The starting design is an antibody Fv set against a DUF4937 domain-containing protein from Bacillus, where it covers a helical surface and the strands beside it.

Target sequence: MLIKKIVCETDVANAEVFAQAQSRWGALSRVNGFVKQAGGWRKNADGLFIAEIISVWENRQAYDHFMENEHDRIYEENEQKAAILSIEVMLYEEDEPFIHGLLHHPDIRYEPDWTVVRT

Starting design: VH: QVQLQQSGPRLVRPSQTLSLTCAISGDSVSHFDFAWSWIRQSPSRGLEWLGRTVVFPNQINDYAVSVKSRITVNPDTSRNQFTLQLNSVTPEDTALYYCARSLYHGPENPSTKFSYWGQGTLVTVSS VL: QSALTQPASVSGSPGQSITISCTGTSSNIGSNDQVNWYQQHPDKAPKVLLYEVNLRASGVSSRFSGSKSGNTASLTISGLQAEDQADYHCSSEDSNGFAVFGGGTKLTVL

Co-folded model of the target and the binder:
């Protein structure tokens, strides 16, 4: 399965803006080839709030199709970007038995409103 | 809907700088998942990728070896656009120039699939 | 001097199948599956038809199919139609992760 991992350092003053924008991905549940998305918060050594989001896709082709044809319709404006101090995006493949662990990391305080499951 | 609208002069003299603009609507030039490229087309060389810019979180520019010494691609976040500057042009730079968007997830995950294109600008380099 | 080699032209009659080849090297087509095909009608920008060798872009007819063997990729158009008359471009990713293109193929339908 294809994994997109997003790691964002956020400004404390703008963390609520980030969280509200991240909660608006519900339309993903009906996107072809989408599997699941979850995310939440941790603190780094400097006390910054780190947002981590994991998106799971059946394959790279489903992800690419979504990003090119459907993403812009669902994506909120630059509200989320304004809260981002830094961002790292990683794409990699992972086997189905390991997906549960990626979505249930012990160091993450998960936000229920950021969770999207395919229907 | 994402749209790329090109503008710029169609005639440039040899040794001058070719300068083109690509205005973006329906997306942000600084979106962290995308890169913005210039591609040209001529009868003798076909399609030729020239370079790209990625704006956020830090600007990264990549240029084709063939033009690397003469090219600059600049984003303008305030106008939601990006520009091509090609210095010291010769008649061999006469081509139809396109801007295009692709996915970009860092230097280890660039994409060379261009799904959105500008309308094209034919630039003639002639005395 | 296109990085990838395509025939300059091909032709076919309505209802026939045609194949357009795209030959690169072990550094591009031979090393990865980032092979794309674009259709270009006169006075229009290229439009992606196929990507990752054989995947059709959204809205592209199943008459278009792709394959790759070694350093050569192929685009096949079955049930040829008048609107298929266009230029066709292949592309690949080189060892730097940059796009390289074929010289293009002009398809003429009777």
């Amino acid at each position: 399965m294809l994994i997109k991992k997003i790691v964002c350092e956020t400004d404390v003053a703008n963390a609520e803006v980030f969280a509200q924008a991240q909660s608006r991905w519900g339309a993903l549940s009906r996107v072809n080839g989408f599997v699941k998305q979850a995310g939440g918060w941790r603190k780094n050594a400097d006390g910054l709030f780190i947002a981590e989001i994991i998106s799971v896709w059946e394959n790279r082709q489903a992800y690419d199709h979504f990003m090119e044809n459907e993403h812009d319709r669902i994506y909120e404006e630059n509200e989320q970007k304004a809260a981002i101090l830094s961002i790292e995006v990683m794409l990699y493949e992972e086997d189905e038995p390991f997906i549960h662990g990626l979505l249930h990391h012990p160091d993450i305080r998960y936000e229920p409103d950021w969770t999207v499951v395919r229907t | 809907q994402v749209q790329l609208q090109q503008s710029g002069p169609r005639l440039v003299r040899p040794s001058q700088t070719l300068s083109l603009t690509c205005a973006i609507s329906g997306d942000s030039v600084s979106h962290f998942d995308f890169a913005w490229s210039w591609i040209r087309q001529s009868p003798s060389r076909g399609l030729e990728w020239l370079g790209r810019t990625v704006v956020f979180p830090n600007q990264i520019n990549d240029y084709a070896v063939s033009v690397k010494s003469r090219i600059t691609v600049n984003p303008d976040t305030s106008r939601n656009q990006f520009t091509l500057q090609l210095n010291s042009v010769t008649p061999e730079d006469t081509a139809l120039y396109y801007c295009a968007r692709s996915l970009y997830h860092g230097p280890e995950n660039p994409s060379t699939k261009f799904s959105y294109w500008g309308q094209g600008t034919l630039v003639t380099v002639s005395s | 001097q296109s990085a990838l080699t395509q025939p300059a032209s091909v032709s076919g009659s309505p209802g026939q199948s045609i194949t357009i080849s795209c030959t690169g090297t072990s550094s591009n087509i031979g090393s990865n599956d980032q092979v794309n095909w674009y259709q270009q009608h006169p006075d229009k920008a290229p439009k992606v038809l196929l990507y990752e060798v054989n995947l059709r872009a959204s809205g592209v007819s199943s008459r278009f199919s792709g394959s790759k063997s070694g350093n050569t990729a192929s685009l096949t158009i079955s049930g040829l139609q008048a609107e298929d008359q266009a230029d066709y471009h292949c592309s690949s990713e080189d060892s730097n992760g940059f796009a390289v293109f074929g010289g293009g193929t002009k398809l003429t339908v009777l």

Residues are numbered sequentially along each chain, without an antibody numbering scheme. All structures and outcomes here are computed predictions, untested by experiment.

The heavy chain supplies most of the interface. Its CDR-H1 loop reaches from target M67 and H71 across to the strand residues K4, I87 and V89, while CDR-H2 lies against target K81, I84 and I87. CDR-H3 covers target Y63, D64, M67 and E68, and the light chain rests on target Q61 and H65. Each mutant is built from and compared with the reference, the best design so far.

What happens with heavy-chain L103->R, in CDR-H3? This mutant is predicted to bind far worse. The leucine rests against target D64 and M67, and with arginine the complex can no longer be placed reliably. A nearby aspartate might seem to invite a positive charge, but the methionine probably needs a compact, nonpolar partner.

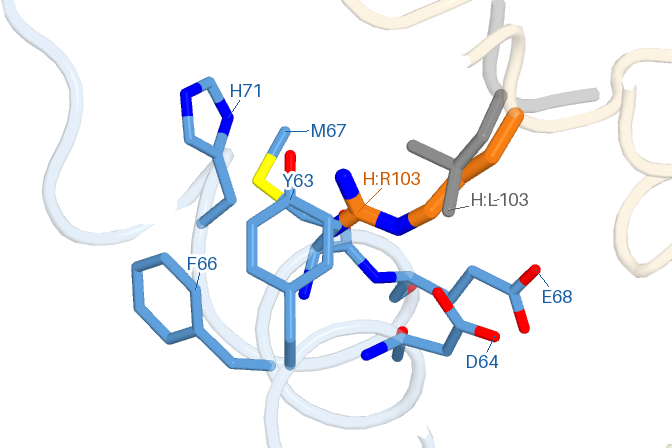
Heavy-chain L103->R is overlaid on the earlier pose, with the old side chain gray, the new one orange, and target residues including D64, M67 and E68 blue. Dashes in these pictures mark polar contacts in a single prediction; a bond that most other predictions lack is treated as absent in the text.

How does heavy-chain L103->H compare with the reference? It is far inferior by the score. Again, leucine's fit against target D64 and M67 gives way to an uncertain binding arrangement. Histidine and arginine differ in shape but are both polar, which suggests that leucine's hydrophobic character matters.

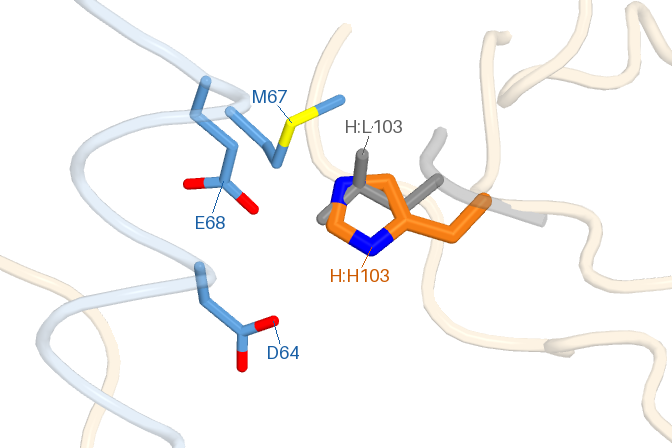
Heavy-chain L103->H is shown beside target D64, M67 and E68.

What does heavy-chain D33->G do in CDR-H1? The modelled interaction gets weaker. The aspartate forms a salt bridge with target K4 and touches M67, whereas glycine has no side chain to do either. Hydrogen bonds appear elsewhere, including one from heavy-chain H31 to target D72, but apparently they do not cover the loss.

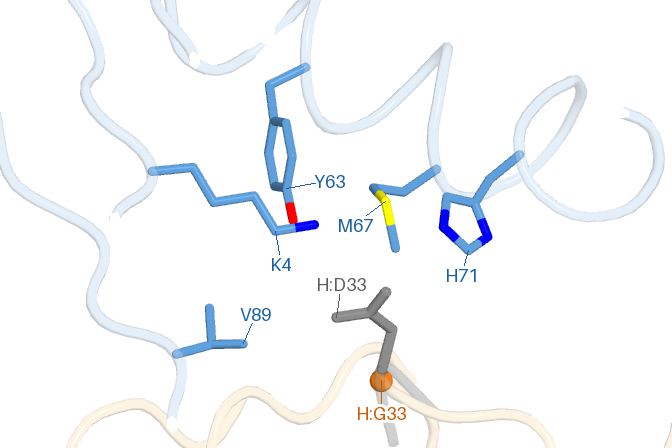
Heavy-chain D33->G appears with target K4, M67 and their neighbours.

And heavy-chain D33->E? This mutation is expected to help, and the mutant becomes the reference. Glutamate keeps the salt bridge to target K4 and the contact with M67. Meanwhile, the backbone of heavy-chain S30 gains a hydrogen bond to target K81, and heavy-chain R101 gains one to the backbone of target E68. The extra methylene may let the charges pair while the surrounding loops settle more comfortably.

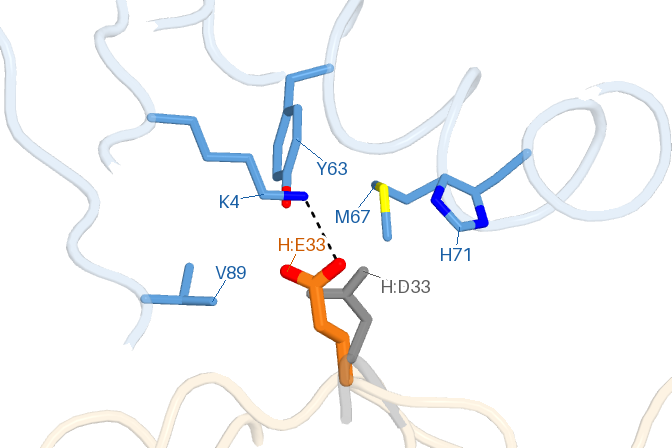
Heavy-chain D33->E is drawn near target K4, Y63 and M67.

What follows from light-chain S58->F, in CDR-L2? The modelled interaction gets stronger, so this mutation is carried forward too. In the reference, serine hydrogen-bonds to target H65, and phenylalanine replaces that bond with packing on the same residue. An aromatic ring offers histidine a broad surface, plausibly worth more than a hydrogen bond that water could also supply.

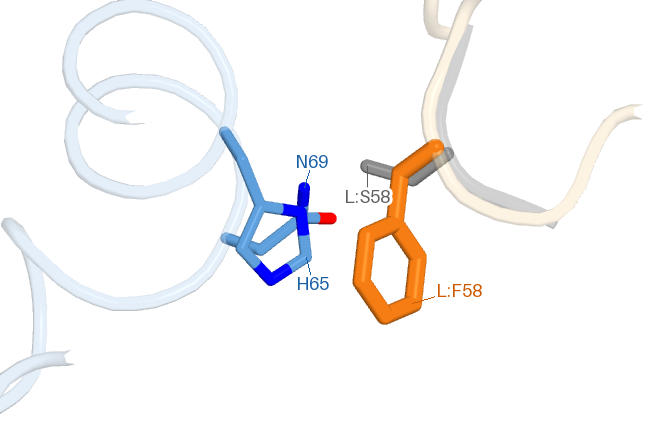
Light-chain S58->F is shown with target H65 and N69.

Back in CDR-H3, how does heavy-chain K113->G fare? Predicted binding is much worse. The lysine forms a salt bridge with target E68, and without it no dependable arrangement of the complex emerges. Losing the charge pair is a likely cause, though glycine could also loosen the loop.

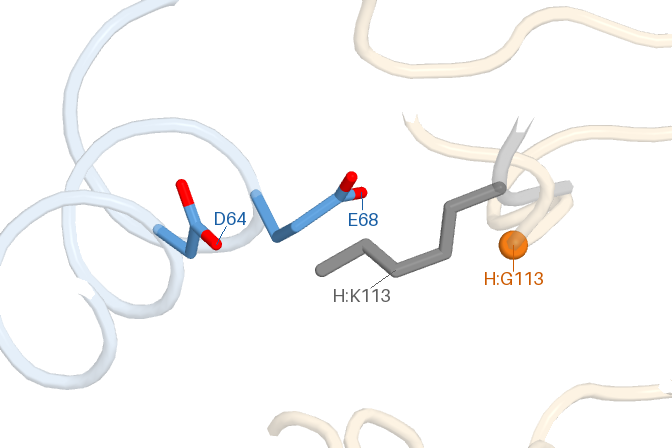
Heavy-chain K113->G appears beside target D64 and E68.

What does an added hydroxyl do in heavy-chain F34->Y? It is expected to hurt. The ring still lies on target M67 and now hydrogen-bonds to its backbone. However, heavy-chain L103 loses its packing on target E68, as does heavy-chain H105 on target Y63. Accommodating the hydroxyl in CDR-H1 may disturb CDR-H3.

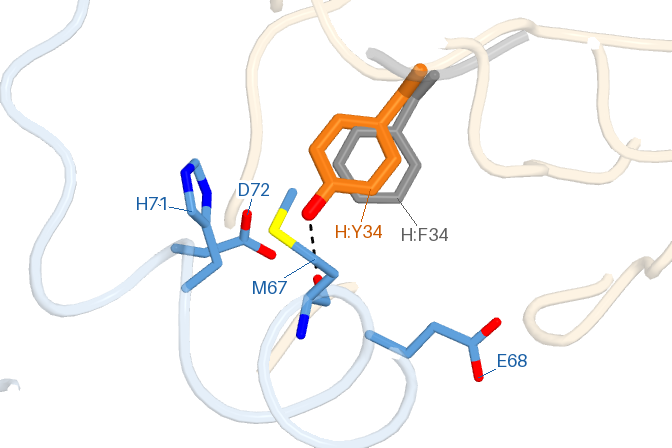
Heavy-chain F34->Y is drawn among target M67, E68, H71 and D72.

How about a larger ring in the same loop, heavy-chain F32->W? The mutant is inferior by the score. Phenylalanine sits on the hydrophobic strand residues I87 and V89 of the target. Tryptophan keeps I87 but leaves V89 for K81 and I84, and the hydrogen bond from heavy-chain H31 to target D72 disappears. The smaller ring seems to match this patch more closely.

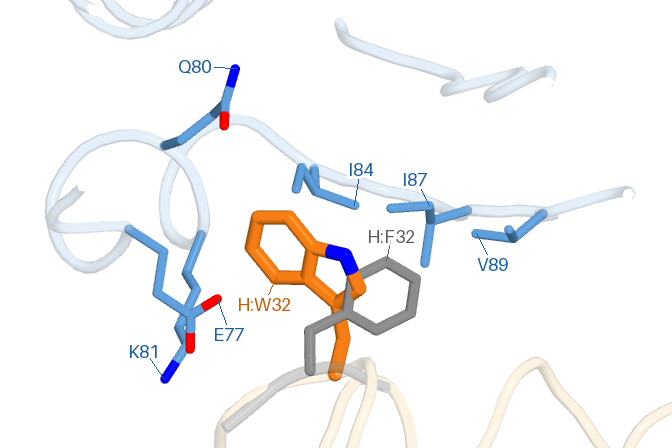
Heavy-chain F32->W is shown with target K81, I84, I87 and V89.

What if a CDR-H1 charge is reversed, with heavy-chain D27->K? This mutant is predicted to bind worse. The aspartate lies near the like charge of target D72, while lysine makes a salt bridge there and a hydrogen bond to target H71. Locally that looks attractive, but heavy-chain H31 loses its hydrogen bonds to those same residues, and the heavy-chain S30 backbone lets go of target K81. The lysine may be competing with its own neighbour for partners.

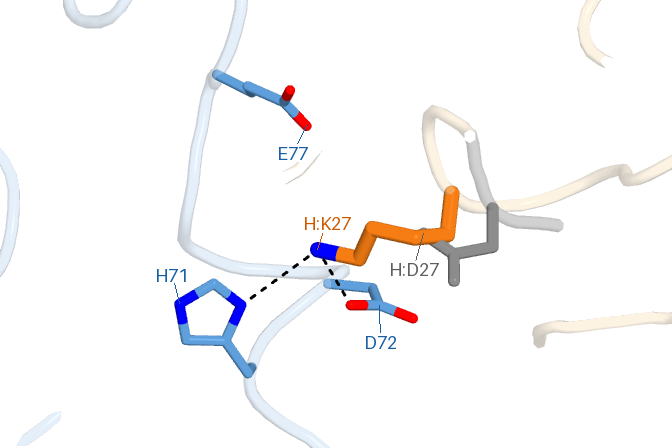
Heavy-chain D27->K appears near target H71, D72 and E77.

Where does heavy-chain H31->I, also in CDR-H1, leave the design? The modelled interaction weakens. Histidine touches target H71 and hydrogen-bonds to both H71 and D72. Isoleucine rests on target H71 and Y75, but its side chain cannot form those bonds, and the heavy-chain S30 backbone bond to target K81 also goes. Other heavy-chain residues pick up contacts with target D72, yet this position appears to need a polar group.

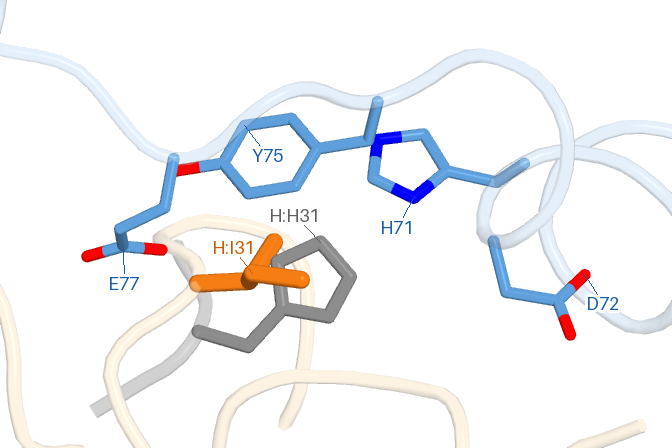
Heavy-chain H31->I is drawn with target H71, D72, Y75 and E77.

What comes of an uncharged residue at position 27, heavy-chain D27->P? By the score, it is inferior to the reference. Proline replaces the like-charge approach to target D72 with simple packing. But heavy-chain S30 loses its hydrogen bonding to target K81, and heavy-chain H31 its bond to target H71. Lysine causes similar losses, so the aspartate may help hold the loop in a useful shape.

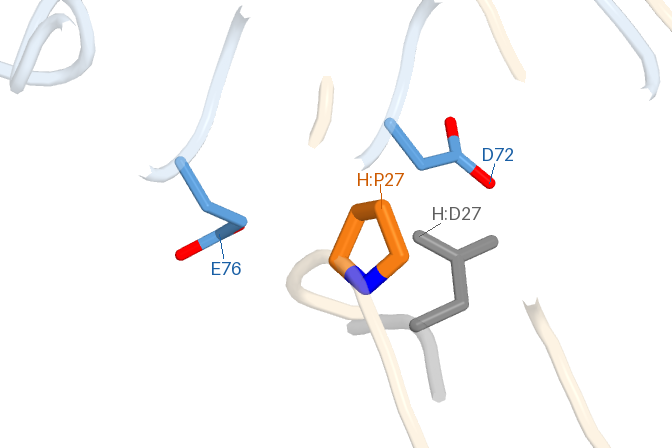
Heavy-chain D27->P is shown beside target D72 and E76.

Over in CDR-H2, what is the effect of heavy-chain P57->W? The mutation is expected to hurt. Both residues lie against target I87, so the added bulk finds no new partner. Some packing is gained elsewhere, but heavy-chain F32 leaves target V89 and heavy-chain L103 leaves target E68. Those shifts, or the loss of proline's rigidity, may account for the result.

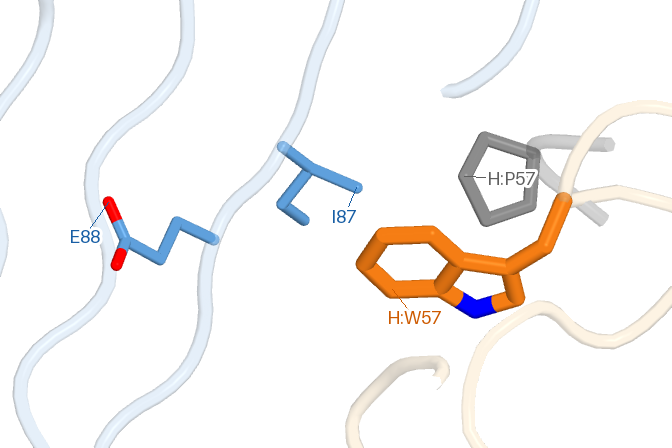
Heavy-chain P57->W appears with target I87 and E88.

How does the design respond to heavy-chain F34->V? The modelled interaction gets far weaker. Phenylalanine reaches target M67, whereas the shorter valine makes no lasting contact with the target. Heavy-chain S30 and H31 also lose hydrogen bonds to target K81 and H71, respectively. Together with the tyrosine mutant, this suggests that the site needs the reach of a ring without a polar tip.

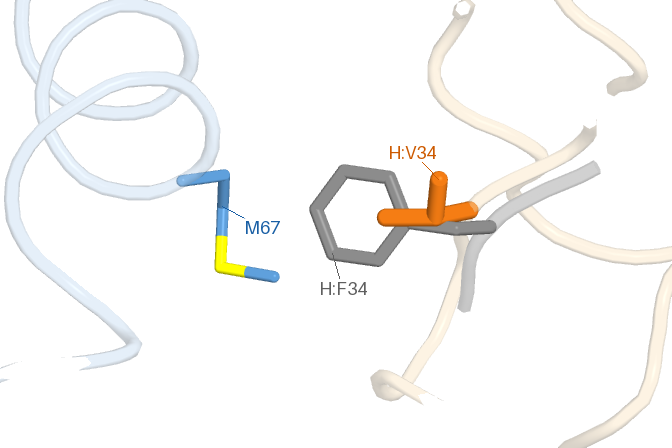
Heavy-chain F34->V is drawn next to target M67.

What about a positive charge through heavy-chain H31->K? This mutant is superior by the score and becomes the reference. Lysine gives up histidine's hydrogen bonds, but it lies along target H71 and D72 and forms a salt bridge with D72. Unlike lysine at heavy-chain position 27, it does so without costing contacts elsewhere. Since isoleucine goes the other way, direct polar engagement of target D72 is probably what counts.

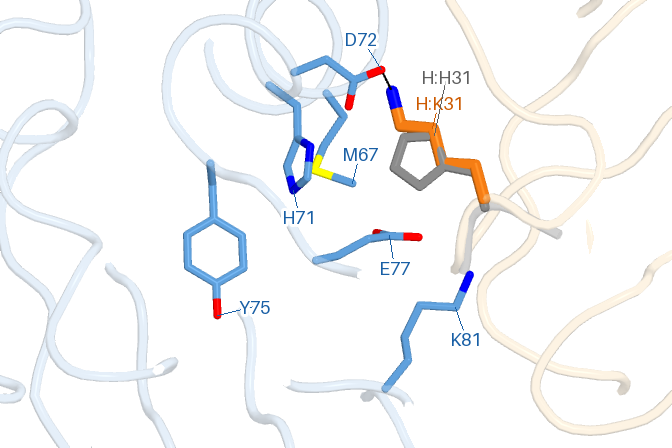
Heavy-chain H31->K is shown among target H71, D72, Y75 and nearby residues.

And how does light-chain F58->Y compare? Predicted binding is about the same, and the reference keeps phenylalanine. Either ring lies against target H65, and the hydroxyl finds no new partner, so the ring itself seems to provide the contact.

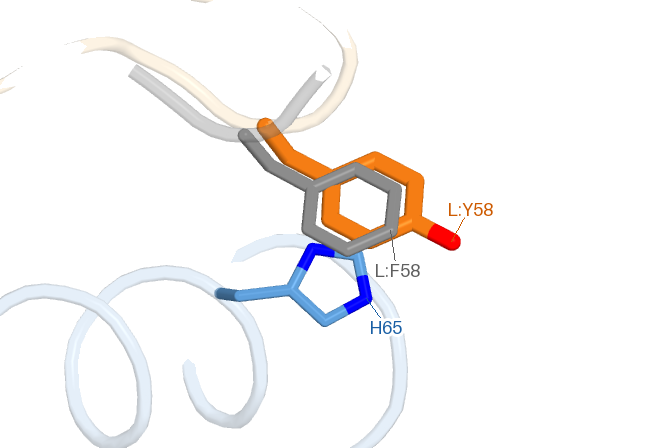
Light-chain F58->Y appears beside target H65.

The best design overall combines heavy-chain D33->E, heavy-chain H31->K and light-chain S58->F. It is predicted to bind far better than the start, and its interface is modelled with confidence.

Final design: VH: QVQLQQSGPRLVRPSQTLSLTCAISGDSVSKFEFAWSWIRQSPSRGLEWLGRTVVFPNQINDYAVSVKSRITVNPDTSRNQFTLQLNSVTPEDTALYYCARSLYHGPENPSTKFSYWGQGTLVTVSS VL: QSALTQPASVSGSPGQSITISCTGTSSNIGSNDQVNWYQQHPDKAPKVLLYEVNLRAFGVSSRFSGSKSGNTASLTISGLQAEDQADYHCSSEDSNGFAVFGGGTKLTVL

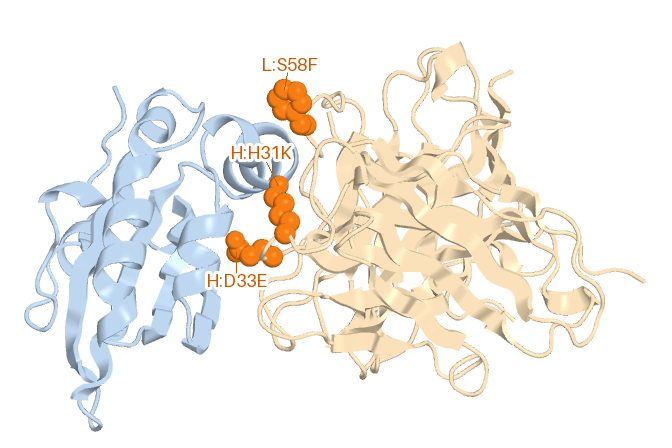
The whole final complex is shown with the target pale blue, the binder pale orange, and the side chains that differ from the start as orange spheres.

What, then, does this target want from a binder? The predictions favor a nonpolar core around target M67, supplied by heavy-chain F34 and L103, with heavy-chain F32 covering target I87 and V89. Around that core they favor matched charges: glutamate at heavy-chain 33 for target K4, lysine at heavy-chain 31 for target D72, and lysine at heavy-chain 113 for target E68. At light-chain 58, either phenylalanine or tyrosine suits target H65.

In the heavy chain, the predictions argue against polar replacements for L103, shrinking or hydroxylating F34, glycine in place of a salt bridge, and tryptophan at 32 or 57. They also favor keeping heavy-chain D27 over lysine or proline, since an appealing new contact can cost the bonds its neighbours already make.